The target is the EKC/KEOPS complex subunit BUD32 from Sordariomycetes.

Target sequence: MLDCGSSCILERVSPGVALKQPVVYLGQTEVDERVANCFSVERQILKRLGHHPRIVRFLGLQGEGILLTEASHGNLQAYLDSHPSTGLGQRLTWCLQVAEAIDYIHSRGVVHSDLRPANLLVHETMPGALDLQLCDFGGSVCQDLGLDGFSLPDGPFYSPVFENESSTLLDIFGMGSLFYTILTGRWPYKTSPGRFAKVDDRLDWEERIVYPNFKAGRFPDVEQLPGGNVILKCWMRQFATARDALAALEEALPVTSSSSIHDGLDNSTKTMGAPDLSDDSRNIQDTAA

Starting minibinder: MKEEELKKAVEKIQKKLEKLLGKPAKVRSKYGGRIFEFSPKDWRELTPKDKKELIFFIKRVFN

A model of the two together, with the target as the first chain:
Amino acid sequence: MLDCGSSCILERVSPGVALKQPVVYLGQTEVDERVANCFSVERQILKRLGHHPRIVRFLGLQGEGILLTEASHGNLQAYLDSHPSTGLGQRLTWCLQVAEAIDYIHSRGVVHSDLRPANLLVHETMPGALDLQLCDFGGSVCQDLGLDGFSLPDGPFYSPVFENESSTLLDIFGMGSLFYTILTGRWPYKTSPGRFAKVDDRLDWEERIVYPNFKAGRFPDVEQLPGGNVILKCWMRQFATARDALAALEEALPVTSSSSIHDGLDNSTKTMGAPDLSDDSRNIQDTAA
Amino acid sequence: MKEEELKKAVEKIQKKLEKLLGKPAKVRSKYGGRIFEFSPKDWRELTPKDKKELIFFIKRVFN
Repeated sequence: MLDCGSSCILERVSPGVALKQPVVYLGQTEVDERVANCFSVERQILKRLGHHPRIVRFLGLQGEGILLTEASHGNLQAYLDSHPSTGLGQRLTWCLQVAEAIDYIHSRGVVHSDLRPANLLVHETMPGALDLQLCDFGGSVCQDLGLDGFSLPDGPFYSPVFENESSTLLDIFGMGSLFYTILTGRWPYKTSPGRFAKVDDRLDWEERIVYPNFKAGRFPDVEQLPGGNVILKCWMRQFATARDALAALEEALPVTSSSSIHDGLDNSTKTMGAPDLSDDSRNIQDTAA
Repeated sequence: MKEEELKKAVEKIQKKLEKLLGKPAKVRSKYGGRIFEFSPKDWRELTPKDKKELIFFIKRVFN
């Protein structure tokens, strides 16, 4: 894979701390200009964002590398695929946390431009509390800092109506697809959870099914989903800001009066033994985005 | 990646880059397809919008 993620190494350097650094092969004399730009963009954006509970924790720099806290439960795509029984309360909390994350980065002048479930980390912040942290800003945009990592999302997290331009509206569109995926366990238009076995099948599906429908203003049925109208408004570009989408989601969901935490009606005792799907950097599905 | 698939991927990426540039270009793969190499000058000539289109295309060729 040739995105910024596949051009880097992620190494655990101490308990709970990972170092993200560019891949340098034997005989290579300099880091690729594109990869170097992605690391420069990510460093500066992480500094701009500072500490926030919905954002991966930036710990500092080590050489050309970026020190981050390690999430306890891997990325959201892998988590949803391996935990289909995840309860509705958790799914609703995660939808709110995605909206909180996007609202925050937009308030700091940052457009993520590569939203997908693999770029949300699942972290146990307290016993029984699995919270999301947005990550991977190497492809992102911050106009007032002159930063562009040149990423676009793919699959149903993108629409050709955006004509290869990064914007807050592109992020809000992708947020709608994230809500759908969190609530259903599947990507918009996909008949089953998980990933495609063949790359060519996924590309064909995008070209024949996903993108023509999005261009025509047709979207998956959300009538039976909590917050389904909010999902539709994200896809139809009917929110001017992520804050408006967050407020609409808070209003639509039955269990929250707050933008930041798990709902107060979730009375289930979380098992402390939730499967650890450890970071497996050999996951080819991560490179398919 | 199999050698045949890698050669096809290189050819697809090269054609895409040439279309975006409007002139001939050369693309090579290195390290078993983990890196696709082309001229830094060609990269710099692309508009931001075309850079995004090229990266989007490359991601899809390898998935």

Every structure and binding effect described here comes from prediction, not measurement.

## Round 1: Lys52

Does glycine in place of the binder's Lys52 make a stronger binder? This third-helix lysine forms a salt bridge with the target's Asp148, rests against Phe150 and Leu152, and hydrogen-bonds to Ser166.

Result: No, it is predicted to be far weaker, and the complex cannot be modelled reliably. Glycine probably gives up all those interactions and may also loosen the helix.

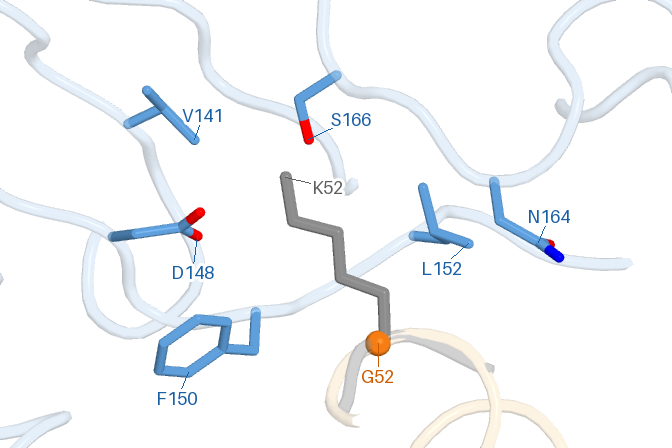
Glycine (orange) in place of Lys52 (gray), overlaid on the earlier pose, with target residues in blue, including Asp148, Phe150 and Ser166. These views use one predicted model apiece and draw its polar contacts as dashes; the description keeps to bonds found in a majority of the models.

## Round 2: Lys51

What does leucine in place of Lys51 do to binding? The lysine, also in the third helix, lies against the target's Phe150.

Result: It sharply impairs predicted binding, leaving no dependable pose. Leucine might seem a natural partner for an aromatic ring, but lysine's reach or charge may matter more.

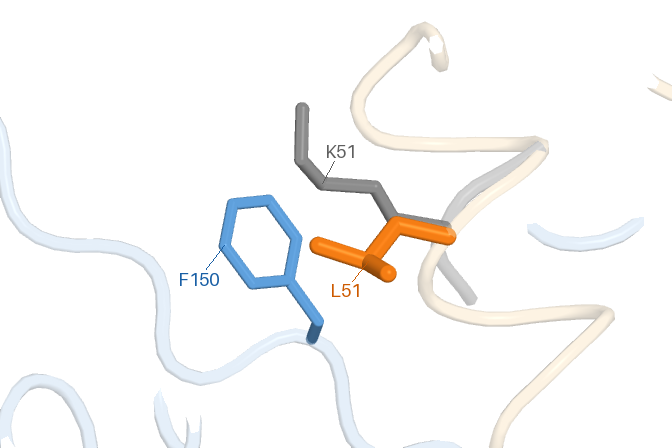
Leucine in place of Lys51, overlaid on the earlier pose beside the target's Phe150.

## Round 3: Pro40

Does asparagine in place of Pro40 hurt binding? The proline, in the binder's second helix, only grazes the target's Glu33.

Result: No, it is predicted to help greatly, and this becomes the best design so far. Asn40 sits against Glu33 and hydrogen-bonds to the target backbone at Val31 and Glu33, which proline cannot do.

The pose shifts too. The binder's Lys12 gains a salt bridge with the target's Asp200, while its Tyr31 and Ile35 meet the target's Val23, with Ile35 leaving Tyr25. The gain may reflect both the hydrogen bonds and the new seating.

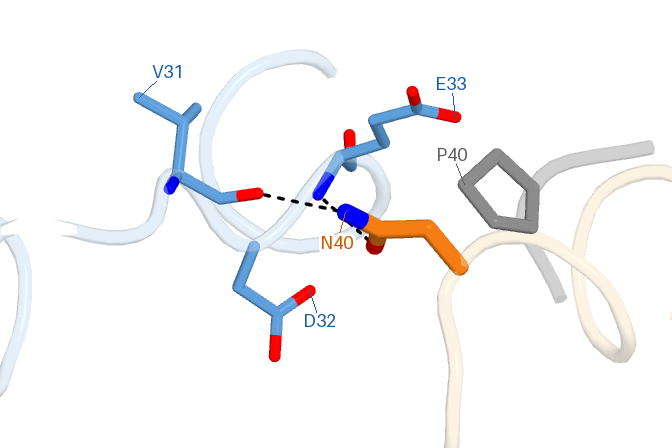
Asparagine in place of Pro40, with the target's Val31, Asp32 and Glu33.

## Round 4: Asn63

Would glutamate in place of Asn63 give a stronger or a weaker candidate? This final binder residue brushes the target's Arg195 and Arg202.

Result: Weaker, the prediction suggests. Glu63 forms a salt bridge with the target's Arg116 but also approaches Asp154, where repulsion may outweigh the benefit.

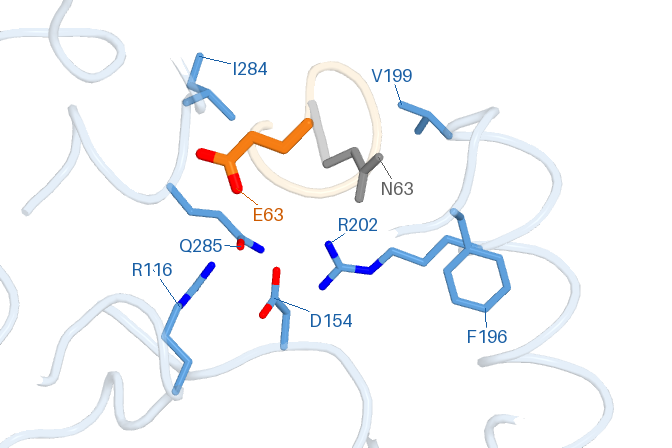
Glutamate in place of Asn63, with target residues including Arg116, Asp154 and Arg202.

## Round 5: Lys12

Is a variant with arginine in place of Lys12 stronger than the best design so far? From the first helix, the lysine touches the target's Val199 and Leu203 and pairs with Asp200.

Result: No, the two are predicted to be about equivalent, so lysine stays. Arginine loses the hydrophobic contacts but keeps the salt bridge, suggesting that charge matters more here.

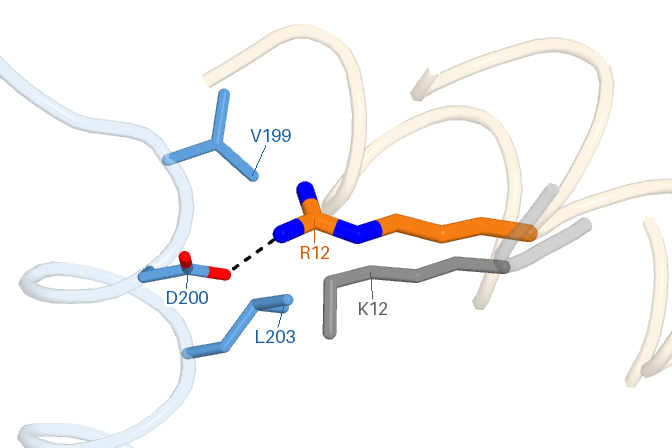
Arginine in place of Lys12, with the target's Val199, Asp200 and Leu203.

## Round 6: Phe56

How does tyrosine in place of Phe56 affect binding? This third-helix ring nestles among the target's Leu152, Pro153, Asp154, Tyr158 and Tyr211.

Result: It impairs predicted binding. Tyrosine keeps all those neighbours and adds a hydrogen bond to Tyr211, so the contacts do not explain the decline.

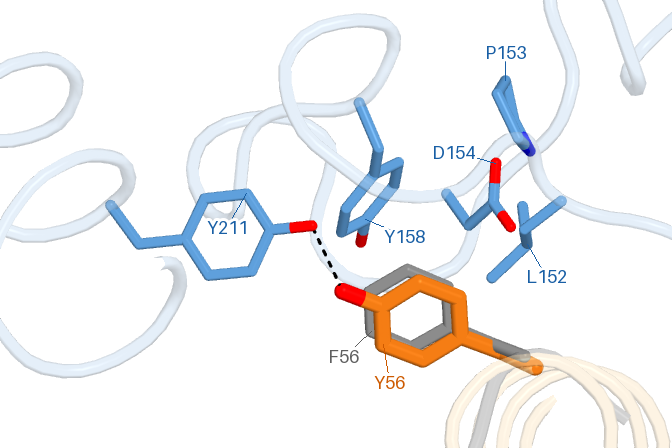
Tyrosine in place of Phe56, with the target's Leu152, Pro153, Asp154, Tyr158 and Tyr211.

## Round 7: Glu53

Does binding suffer with aspartate in place of Glu53? The glutamate, in the third helix, hydrogen-bonds to the target's Asn164.

Result: No, the mutation is predicted to be essentially neutral and is not kept. The shorter aspartate touches Asn164 without the hydrogen bond, which apparently contributes little.

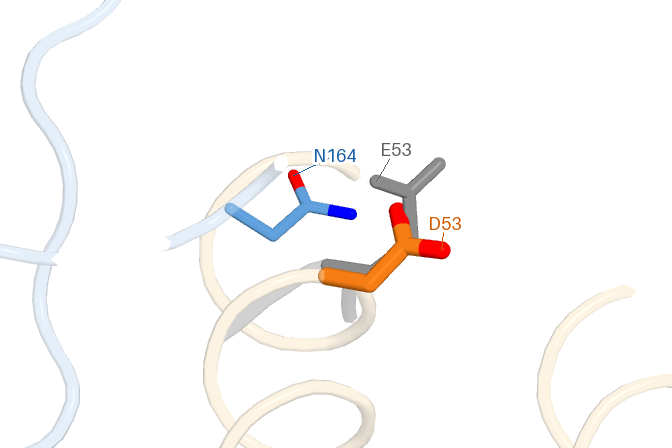
Aspartate in place of Glu53, beside the target's Asn164.

## Round 8: Ile35

Would leucine in place of Ile35 strengthen or weaken the candidate? The isoleucine, on the binder's second strand, leans on the target's Val23.

Result: Neither, by prediction, and isoleucine stays. Leucine keeps Val23 and adds Ser7, while the binder's Ile55 loses touch with the target's Arg34. Either hydrophobic shape seems to fit.

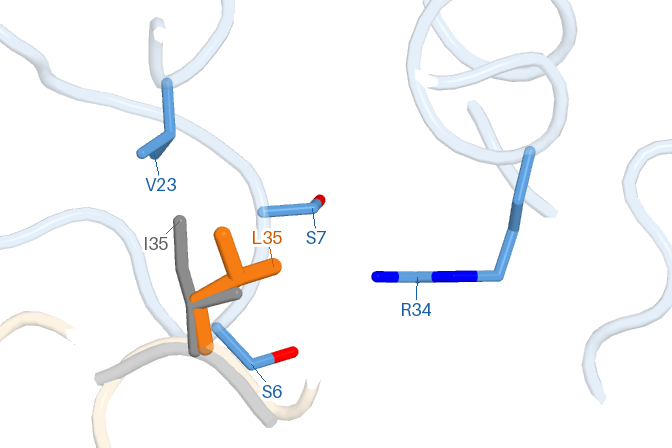
Leucine in place of Ile35, with target residues including Ser7 and Val23.

## Round 9: Glu5

Does lysine in place of Glu5 yield a stronger binder? This first-helix glutamate lies against the target's Lys198 and hydrogen-bonds to the backbone of Val199.

Result: No, a weaker one is predicted. Lys5 makes no lasting target contact, probably because it cannot accept that hydrogen bond and is repelled by Lys198. New contacts from the binder's Arg34, Phe36 and Phe38 do not compensate.

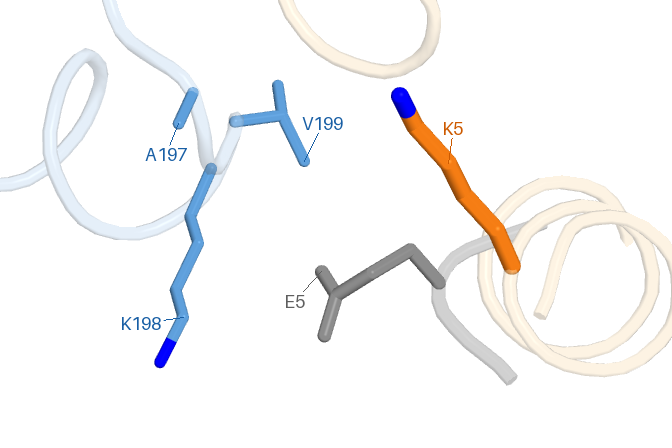
Lysine in place of Glu5, with the target's Ala197, Lys198 and Val199.

## Round 10: Lys51

What happens to binding with isoleucine in place of Lys51, the lysine resting on the target's Phe150?

Result: Predicted binding is badly impaired, with no trustworthy pose. Leucine and isoleucine now agree, suggesting that a shorter, branched, uncharged side chain cannot stand in for this lysine.

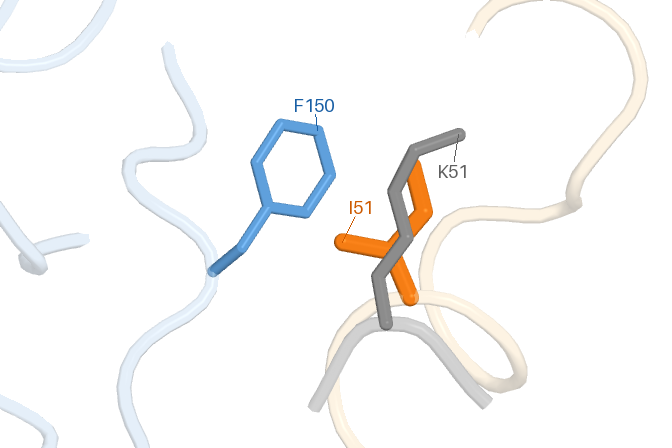
Isoleucine in place of Lys51, overlaid on the earlier pose beside the target's Phe150.

## Round 11: Arg34

Does proline in place of the binder's Arg34 hurt binding? This second-strand arginine skims the target's Cys4, Ser6, Cys8 and Ile9.

Result: No, predicted binding hardly moves, and arginine stays. Proline makes similarly faint contacts with the target's Leu2, Gly5 and Ser6, so the position probably contributes little in this pose.

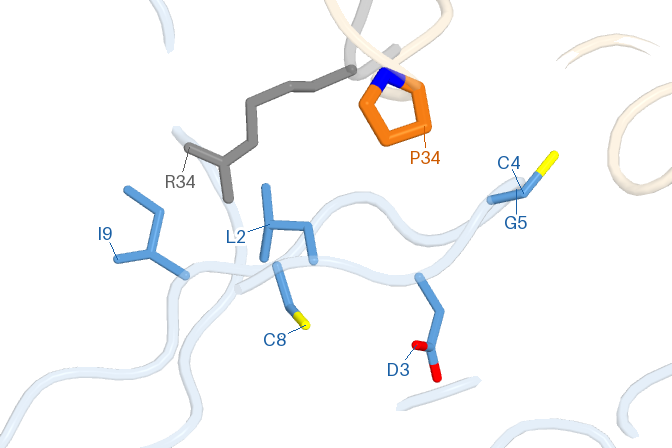
Proline in place of the binder's Arg34, with target residues including Leu2, Cys4 and Gly5.

## Round 12: Arg60

Is the candidate stronger or weaker with histidine in place of Arg60? The third-helix arginine lies against the target's Leu203 and Glu206, forming salt bridges with Glu206 and Glu207.

Result: Weaker, according to the prediction. Histidine touches Asp154 and Leu203 but loses both salt bridges, probably because it is shorter and mostly uncharged. The binder's Lys12 and Glu53 also lose their bonds to the target's Asp200 and Asn164.

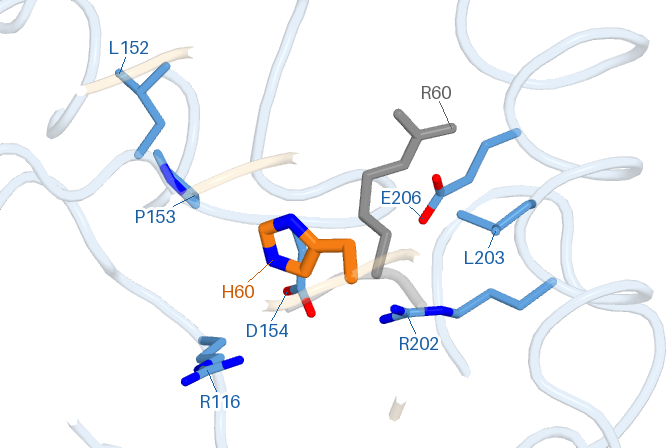
Histidine in place of Arg60, with target residues including Asp154, Leu203 and Glu206.

## Round 13: Glu53

Does alanine in place of Glu53, the hydrogen-bond partner of the target's Asn164, beat the best design so far?

Result: No, predicted binding is about equivalent, so glutamate stays. Alanine scarcely reaches Asn164, suggesting that neither the bond nor the negative charge is needed.

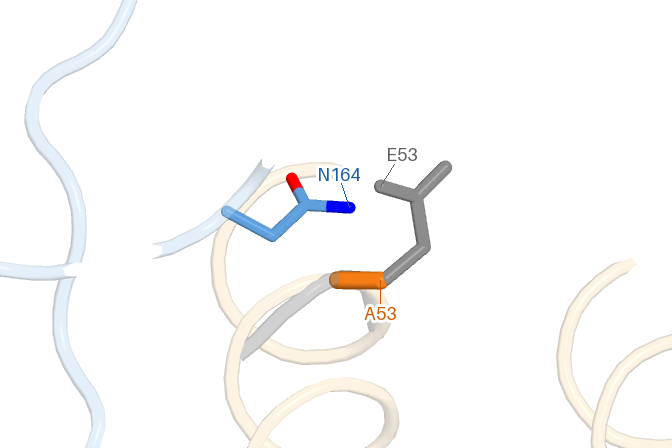
Alanine in place of Glu53, beside the target's Asn164.

## Round 14: Phe56

What does glutamine in place of Phe56 do to binding? The ring contacts the target's Leu152, Pro153, Asp154, Tyr158 and Tyr211.

Result: It enhances predicted binding and joins Asn40 in the best design so far. Glutamine stays against Leu152, Asp154 and Tyr158, leaves Tyr211, and hydrogen-bonds to the backbone of Pro153.

The binder's Phe57 and Arg60 gain contacts with the target's Leu203 and Asp154, respectively, though its Lys59 loses a hydrogen bond to the Leu152 backbone. Since tyrosine fared worse, polarity alone seems insufficient. A slim, flexible side chain that reaches the backbone may fit best.

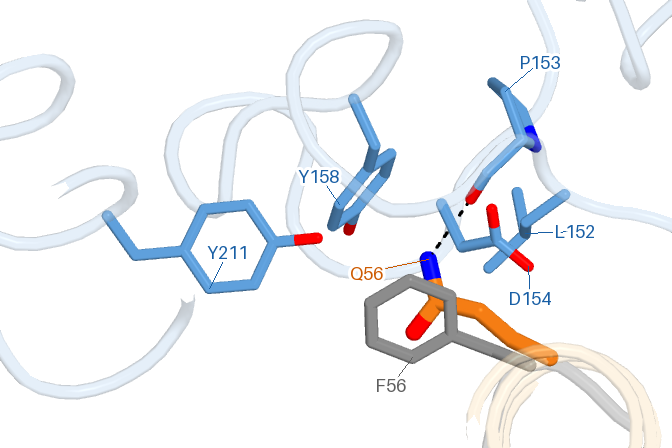
Glutamine in place of Phe56, with target residues including Leu152, Pro153, Asp154 and Tyr158.

## Round 15: Glu53

Does lysine in place of Glu53 harm binding? The glutamate still hydrogen-bonds to the target's Asn164.

Result: No, it is predicted to be essentially neutral and is not kept. Lysine touches Asn164 without the bond, and even reversed charge seems tolerated.

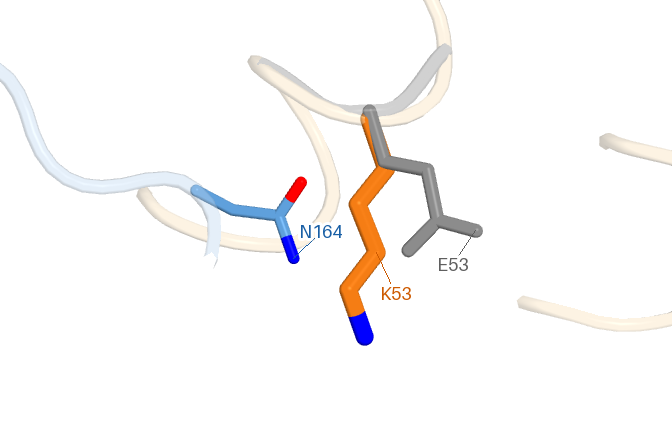
Lysine in place of Glu53, beside the target's Asn164.

## What this target wants

The best design overall carries Asn40 and Gln56. It has a confidently modelled interface and is predicted to bind far better than the start.

Final sequence: MKEEELKKAVEKIQKKLEKLLGKPAKVRSKYGGRIFEFSNKDWRELTPKDKKELIQFIKRVFN

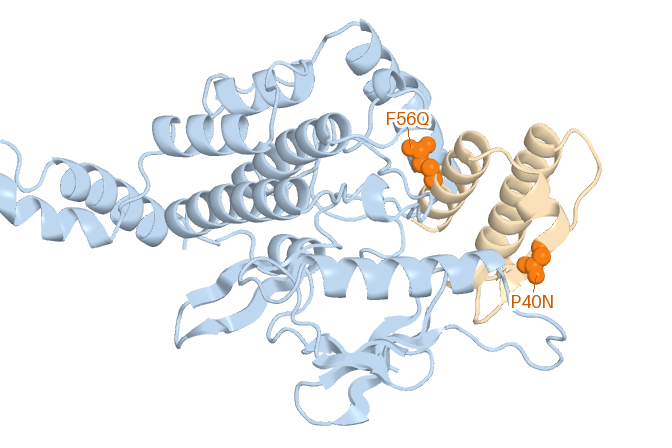
The final complex, with the target pale blue, the binder pale orange and the mutated side chains as orange spheres.

The predictions favor amide side chains that hydrogen-bond to the target's backbone: Asn40 at Val31 and Glu33, and Gln56 at Pro153. They also favor long, positive side chains on the third helix, with Lys51 and Lys52 against the target's Phe150, Lys52 paired with Asp148, and Arg60 reaching Glu206 and Glu207. On the first helix, they support Glu5 beside the target's Lys198 and either lysine or arginine at position 12, facing Asp200.

Binder positions 34, 35 and 53 tolerate the substitutions tried. The predictions argue against leucine or isoleucine at 51, glycine at 52, tyrosine at 56, histidine at 60, and charges placed near like charges on the target, as with lysine at 5 or glutamate at 63.